# Designing a minibinder for RimM

The target is the ribosome maturation factor RimM PRC barrel domain-containing protein from Cloacimonadota bacterium.

Target sequence: MQFSDLIGIGKLGGKEADGFYPVLVKSDYRPILLNIRDVYLIFNSDRVFFVTISEIEETGRKLRIKFAEDGIDEERQKHREVKIAIPKQESSKSLPESVIGFTAFFEGRNLGKITGFFHNNAQYVLEITDTQDEEILIPWVEHYIGKIDSDKEELTLLNMNELLDIQ

Starting binder sequence: SSEEIVKKLIEEMEREGKEALANNKPFDPTPIKQKINELANKALSIDQALELYKALKEIRIKYNIKLLQKLRR

Predicted complex (target, then binder):
């Protein structure tokens, strides 16, 4: 992943006494921020942290975020402006509803039908029912989700050997 | 070297993921995130840190889904 793959979605304020950081989020990205667990903090083009959102506090339009990692405030204090960013591919990702009923393929092999999805507080997860009525769980992320062919109602999966070995 | 640090951190991610799965626990990436954050723009280039962050996110996703699948069976 390169720095150019990140898109700024907001700005991080200074740490408050209760450990929360006020955040200013572009309105289009507010729903995304409320549903993800990981963000990047861009201090400059050579200094980027990957951090975990441990708590979000929403009071009207105001958002405050607490992070799980140490050392963020020490770095924050050195910079006048800190951007909150996510990967560009996560900013425009379609919802899994569009592929319900599609047939999932991996390396030409029919894995079954996409019967549903859920959100696990980090990302959406597809539910696939195979021909043996066994459930396969697929994270709705670029690493595992390849080409979507809406005309054929087919979804190509990637890297499934990593997941299928458990089964 | 910085290449050696990257290799060792990737090995640590995989090891910690396997251990969490074996213990029926979610993978917690926070300790490794802290290590990478501390090394970024010092012992590691920005490109190396970003590569490690992407790998860490993928490891967490992989092992937490493997855990869900294991527990639902």
């Amino acid at each position: 992943m390169q720095f150019s793959d990140l898109i700024g979605i907001g700005k991080l304020g200074g740490k408050e006494a209760d450990g929360f950081y006020p955040v200013l989020v572009k309105s289009d990205y507010r729903p995304i921020l409320l549903n993800i667990r990981d963000v990047y903090l861009i201090f400059n083009s050579d200094r980027v942290f990957f951090v975990t959102i441990s708590e979000i506090e929403e009071t009207g339009r105001k958002l405050r975020i607490k992070f799980a990692e140490d050392g963020i405030d020490e770095e924050r204090q050195k910079h006048r402006e800190v951007k909150i960013a996510i990967p560009k591919q996560e900013s425009s990702k379609s919802l899994p509803e569009s592929v319900i009923g599609f047939t999932a393929f991996f390396e030409g092999r029919n894995l079954g039908k996409i019967t549903g999805f859920f959100h696990n507080n980090a990302q959406y997860v597809l539910e696939i029912t195979d021909t043996q009525d066994e459930e396969i769980l697929i994270p709705w992320v670029e690493h595992y989700i390849g080409k979507i062919d809406s005309d054929k109602e087919e979804l190509t999966l990637l890297n499934m050997n990593e997941l299928l070995d458990i089964q | 070297s910085s290449e050696e640090i990257v290799k060792k951190l990737i090995e640590e991610m995989e090891r910690e993921g396997k251990e969490a799965l074996a213990n029926n626990k979610p993978f917690d990436p926070t300790p490794i995130k802290q290590k990478i954050n501390e090394l970024a723009n010092k012992a590691l280039s920005i490109d190396q840190a970003l590569e490690l962050y992407k790998a860490l996110k993928e490891i967490r996703i992989k092992y937490n889904i493997k855990l869900l699948q294991k527990l639902r069976r």

Every structure and outcome here comes from computation, and none has been confirmed by experiment.

## Candidate 1

Problem: How does the binder with Y53E+E58R+K70I fare against the target, compared with the starting design?

Solution: It is predicted to fare far worse, so the start remains the working design. In binder helix 3, Y53 lies against target Y40, F49 and F50 and hydrogen-bonds to the V48 backbone. Glutamate loses F49 and that bond, and its charge probably suits this aromatic patch poorly. Binder R58 gains a salt bridge to target E162, while position 70 makes no lasting contact either way.

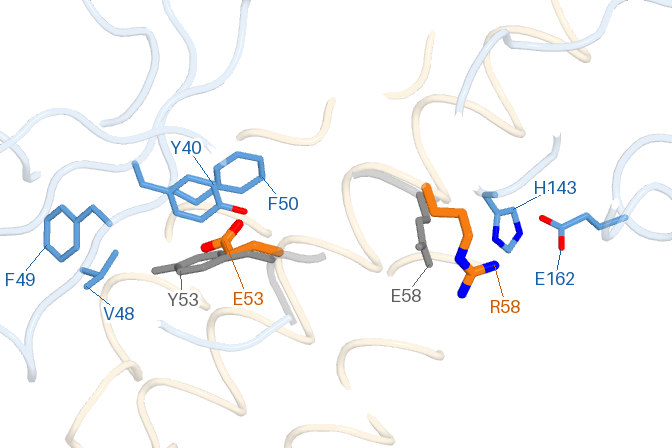
Y53E and E58R near target Y40, F49, F50, H143 and E162, with old side chains gray, new ones orange and target residues blue. Only one of the repeated predictions is pictured each time, with dashes for its possible hydrogen bonds; the description keeps to bonds found in a majority of the models.

## Candidate 2

Problem: Would Q34R+E58D help or hurt the interaction?

Solution: Hurt, by prediction. In binder helix 2, Q34 rests on the target's E69–D70 loop, which arginine only grazes despite its complementary charge. The shorter D58 also nearly loses target H143. Either loss could matter.

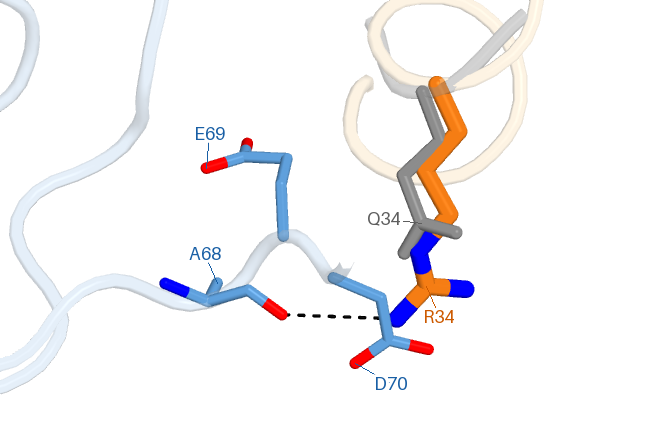
Q34R beside target A68, E69 and D70.

## Candidate 3

Problem: Would you expect Q34E to destabilise the complex?

Solution: No, the complex is predicted to be stabilised, and this becomes the working design. Glutamate keeps the contacts with target E69 and D70 and adds a hydrogen bond to the D70 backbone. Binder T30 also gains one to target E69. These bonds apparently outweigh the repulsion between neighbouring acids.

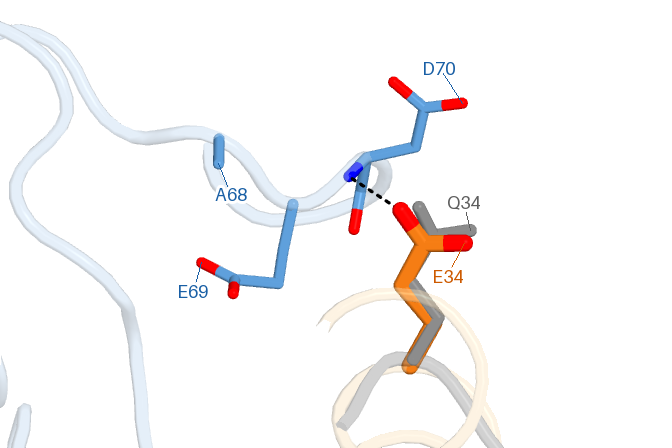
Q34E beside target A68, E69 and D70.

## Candidate 4

Problem: Is E34R+K62Y affinity-enhancing, affinity-reducing or affinity-neutral?

Solution: Affinity-reducing, as modelled. Arginine again only brushes the target loop, giving up the D70 backbone bond. In binder helix 3, Y62 contacts target L163 instead of E162, and binder K66 and Q69 lose bonds to the target backbone.

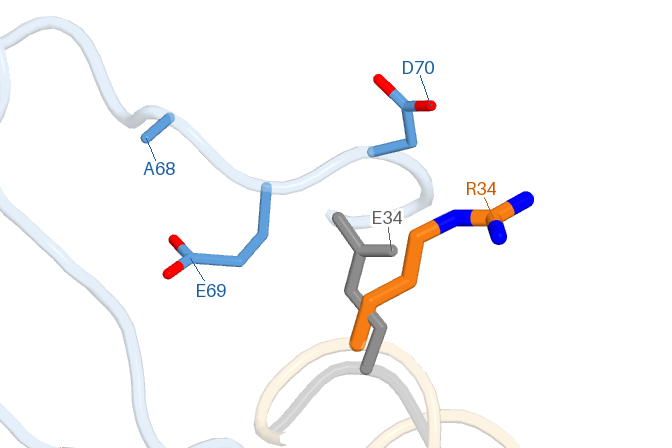
E34R beside target A68, E69 and D70.

## Candidate 5

Problem: If I introduce E58L+K62L, does binding go down?

Solution: Yes, predicted binding drops. Binder L58 sits more closely against target H143, and L62 adds target L163 to its E162 contact. The contacts do not explain the drop, though removing the lysine's charge beside E162 may contribute.

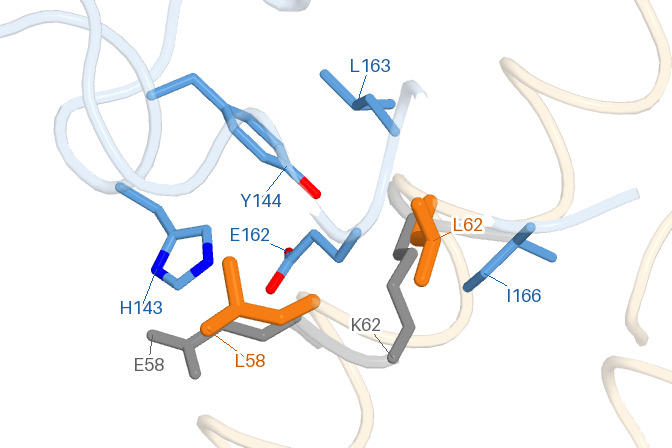
K62L and E58L near target H143, E162 and L163.

## Candidate 6

Problem: How does K33D+E34Q+R72S fare against the working design?

Solution: About equally in the prediction, so it is not kept. Binder position 33 loses salt bridges to target D38 and E69, and position 72 loses those to E127 and E135. Q34 retains the D70 backbone bond. Binder K57 now pairs with target D38, which may compensate in part, but the even result is largely unexplained.

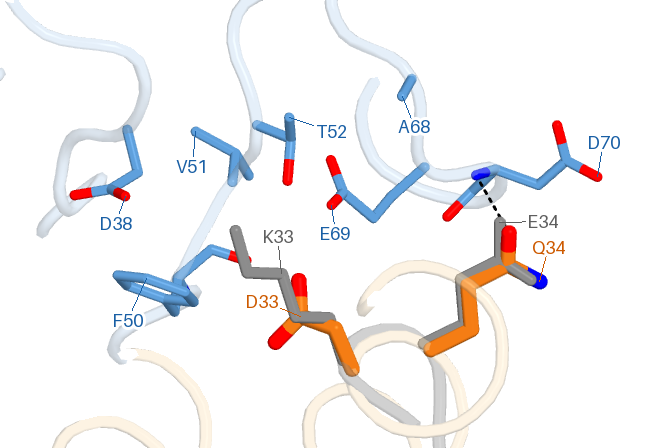
K33D and E34Q near target D38, T52, E69 and D70.

## Candidate 7

Problem: Would I46W help or hurt the interaction?

Solution: It is predicted to hurt. In binder helix 3, I46 touches target V48, and tryptophan reaches F3 as well. Binder K33, however, loses target V51. The bulky ring may shift how the helices sit, offsetting the added contact.

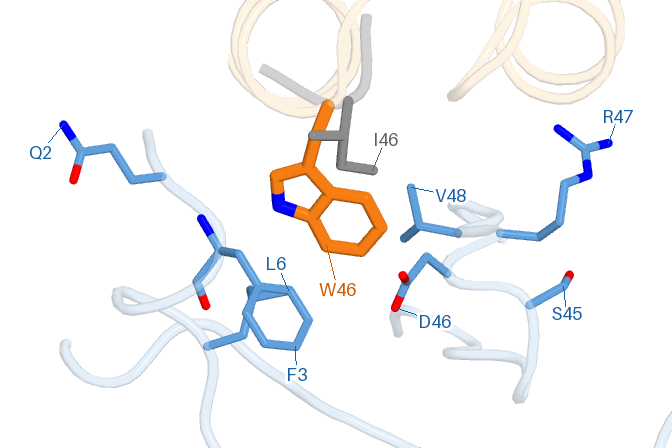
I46W near target F3 and V48.

## Candidate 8

Problem: Would you expect K66L+Q69M to destabilise the complex?

Solution: Yes, the modelled complex is destabilised. Late in binder helix 3, K66 and Q69 hydrogen-bond to the backbones of target E162 and L137, respectively. The replacements add contacts with target L163 and Q167 but forfeit both bonds, a plausible cost of going nonpolar at both positions.

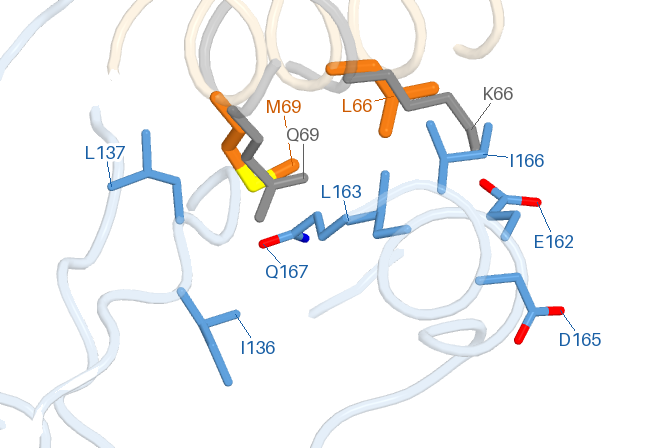
Q69M and K66L near target L137, E162, L163 and Q167.

## Candidate 9

Problem: How would you categorise the effect of Y53F+K57D on affinity?

Solution: Predicted to be affinity-enhancing, and both mutations join the working design. Binder F53 loses the bond to the target V48 backbone but keeps Y40, F49 and F50, suggesting that the ring matters more than the hydroxyl. Binder D57 gives up a salt bridge to target E90 and sits near acidic D38. The contacts do not account for the gain.

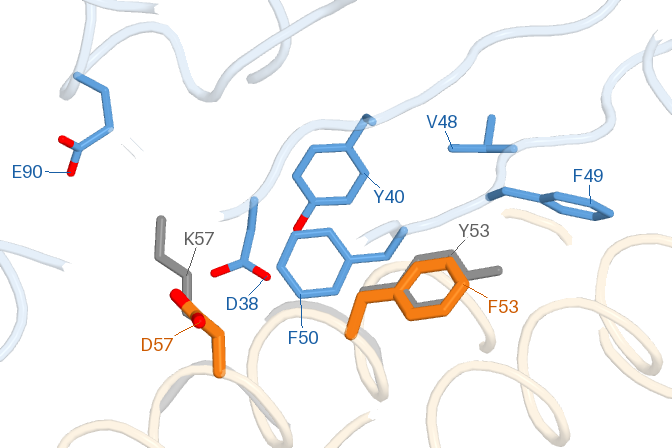
Y53F and K57D near target D38, Y40, F49, F50 and E90.

## Candidate 10

Problem: If I introduce A40I, does binding go down?

Solution: No, predicted binding holds about steady, and alanine stays. This binder loop residue hydrogen-bonds to target R47 through its backbone, which isoleucine can do too. Added packing against target R47, V48 and F49 brings no clear benefit.

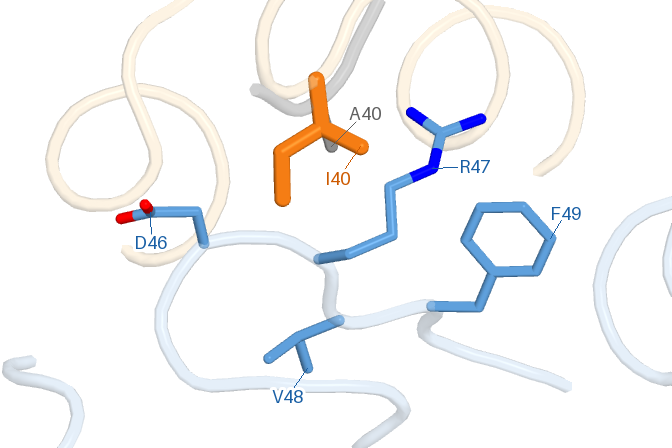
A40I beside target R47, V48 and F49.

## Candidate 11

Problem: How does T30V+E38K+K66L fare against the working design?

Solution: It is predicted to fare better, and all three mutations are carried forward. In binder helix 2, V30 trades a hydrogen bond to target E69 for contact with T52, while K38 only skims target D70. Binder L66 and I65 now both meet target L163. Unlike in candidate 8, L66 comes with binder Q69 still bonded to target L137. Hydrophobic packing may help, but no single mutation can be credited.

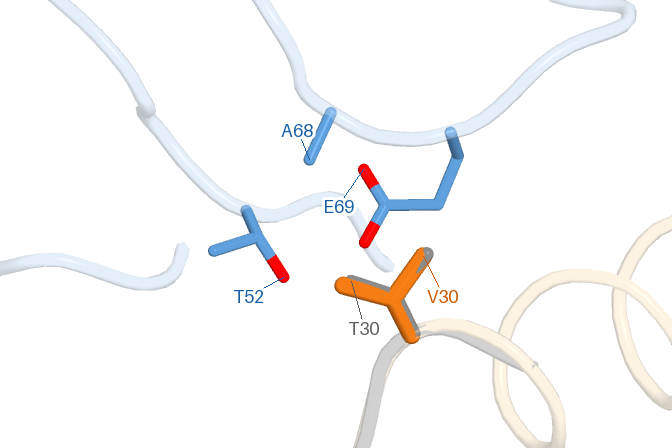
T30V beside target T52, A68 and E69.

## Candidate 12

Problem: Would I65T help or hurt the interaction?

Solution: Neither, really, according to the prediction, so isoleucine stays. The smaller threonine in binder helix 3 loses target V125 but keeps L137, P139 and L163. A regained bond from binder Q69 to the target E135 backbone may balance that loss.

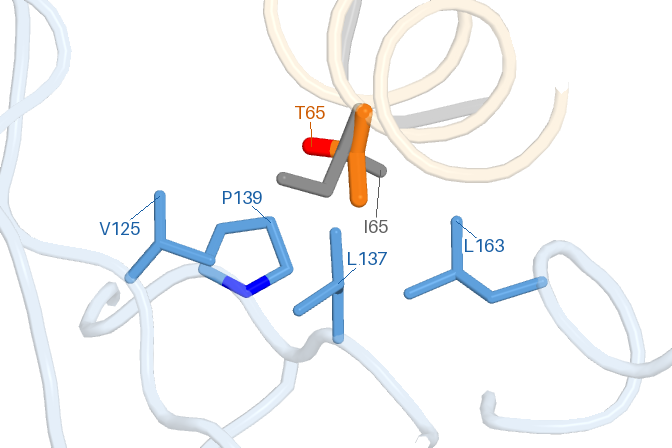
I65T among target V125, L137, P139 and L163.

## Candidate 13

Problem: Would you expect N41Q+F53L+R60K to destabilise the complex?

Solution: Yes, the predicted destabilisation is large. Binder L53 loses target F49, as glutamate did, again suggesting a need for a ring. Binder K60 keeps the salt bridge to target D38 but loses the bond to Q123. In the binder loop, Q41 gains bonds to target R47 and E75, while binder N37 loses its own to R47.

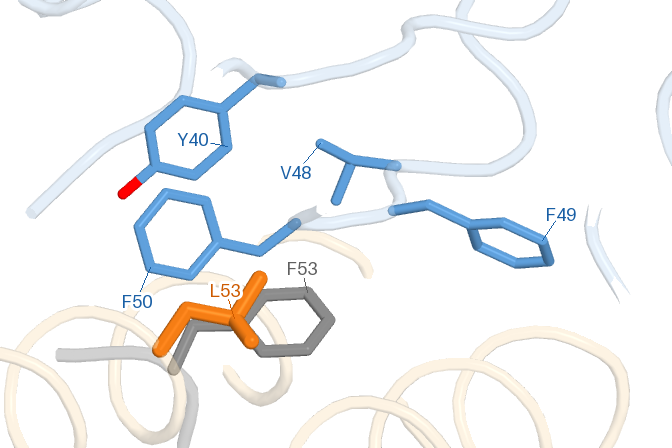
F53L near target Y40, F49 and F50.

## Candidate 14

Problem: Is K33M+E34R+L50Q affinity-enhancing, affinity-reducing or affinity-neutral?

Solution: Strongly affinity-reducing, by prediction. The binder can no longer be placed reliably, so the new contacts are unknown. The mutations remove binder K33's charge beside target D38 and E69, replace the E34 that bonded to target D70, and make binder position 50 polar where leucine met target F3 and Y40. Any of these could contribute.

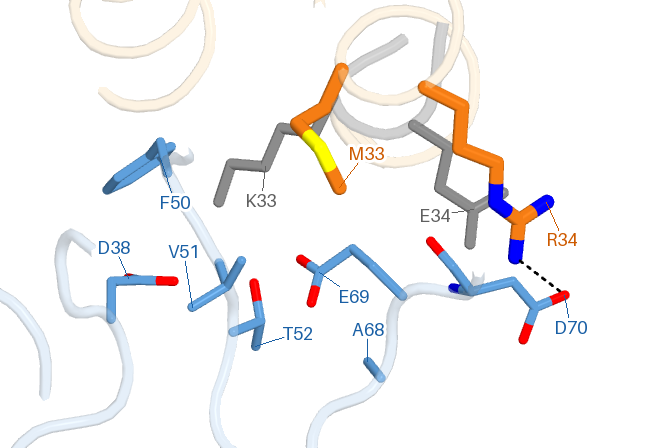
K33M and E34R near target D38, E69 and D70.

## Candidate 15

Problem: If I introduce A40I into the current working design, does binding go down?

Solution: No, computed binding is again about level, and alanine stays. Binder I40 keeps the backbone bond to target R47 and touches V48, while binder N37 loses its R47 bond. A larger side chain seems to offer little here.

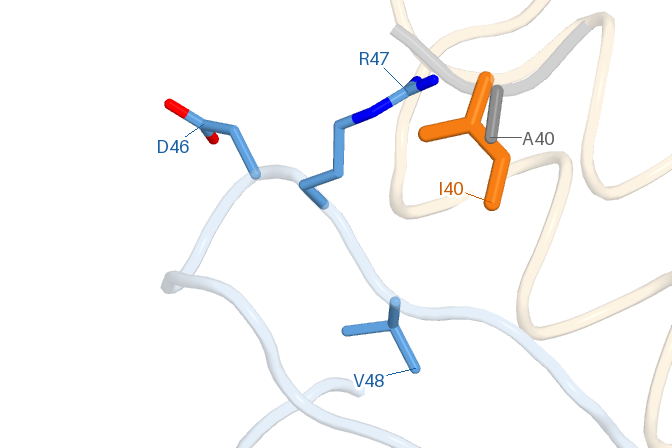
A40I beside target D46, R47 and V48.

## Candidate 16

Problem: How does E34H+A40T+Q69K fare against the working design?

Solution: Far worse in the prediction, so it is set aside. Binder H34 loses target E69 and the D70 backbone bond. Binder K69 bonds to the target backbone at E135 instead of L137, and binder L66 loses target L163. Binder T40 adds a bond to target R47, which apparently cannot offset these losses.

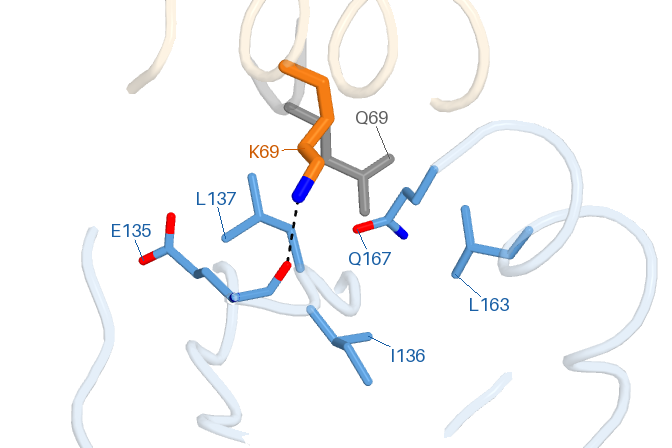
Q69K near target E135, L137, L163 and Q167.

## The final design and what the target favors

The best design is candidate 11, predicted to be far better than the start, with a confidently modelled interface. It carries T30V+Q34E+E38K+Y53F+K57D+K66L.

Final binder sequence: SSEEIVKKLIEEMEREGKEALANNKPFDPVPIKEKINKLANKALSIDQALELFKALDEIRIKYNILLLQKLRR

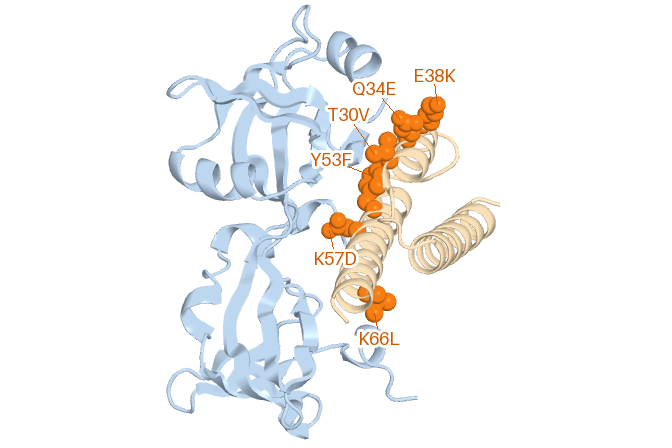
The final complex, with the target pale blue, the binder pale orange and side chains that differ from the start as orange spheres.

The predictions favor an aromatic ring at binder position 53 against target Y40, F49 and F50, with leucine nearby at 50. At binder 34 they favor glutamate bonded to the target D70 backbone, the only gain traced to a single mutation.

Along binder helix 3, the best design sets hydrophobic I61, I65 and L66 against the target surface around P139 and L163, although threonine is tolerated at 65. Binder R60 bonds to target D38 and Q123, and binder Q69 to the L137 backbone. Binder K33 and R72 form salt bridges but appear replaceable, at least in one combination.

The predictions disfavor tryptophan at binder 46. From combined mutations, they also caution against glutamate or leucine at 53, arginine or histidine at 34, and replacing K62 or Q69. Extra contacts or opposite charges alone do not reliably improve predicted binding.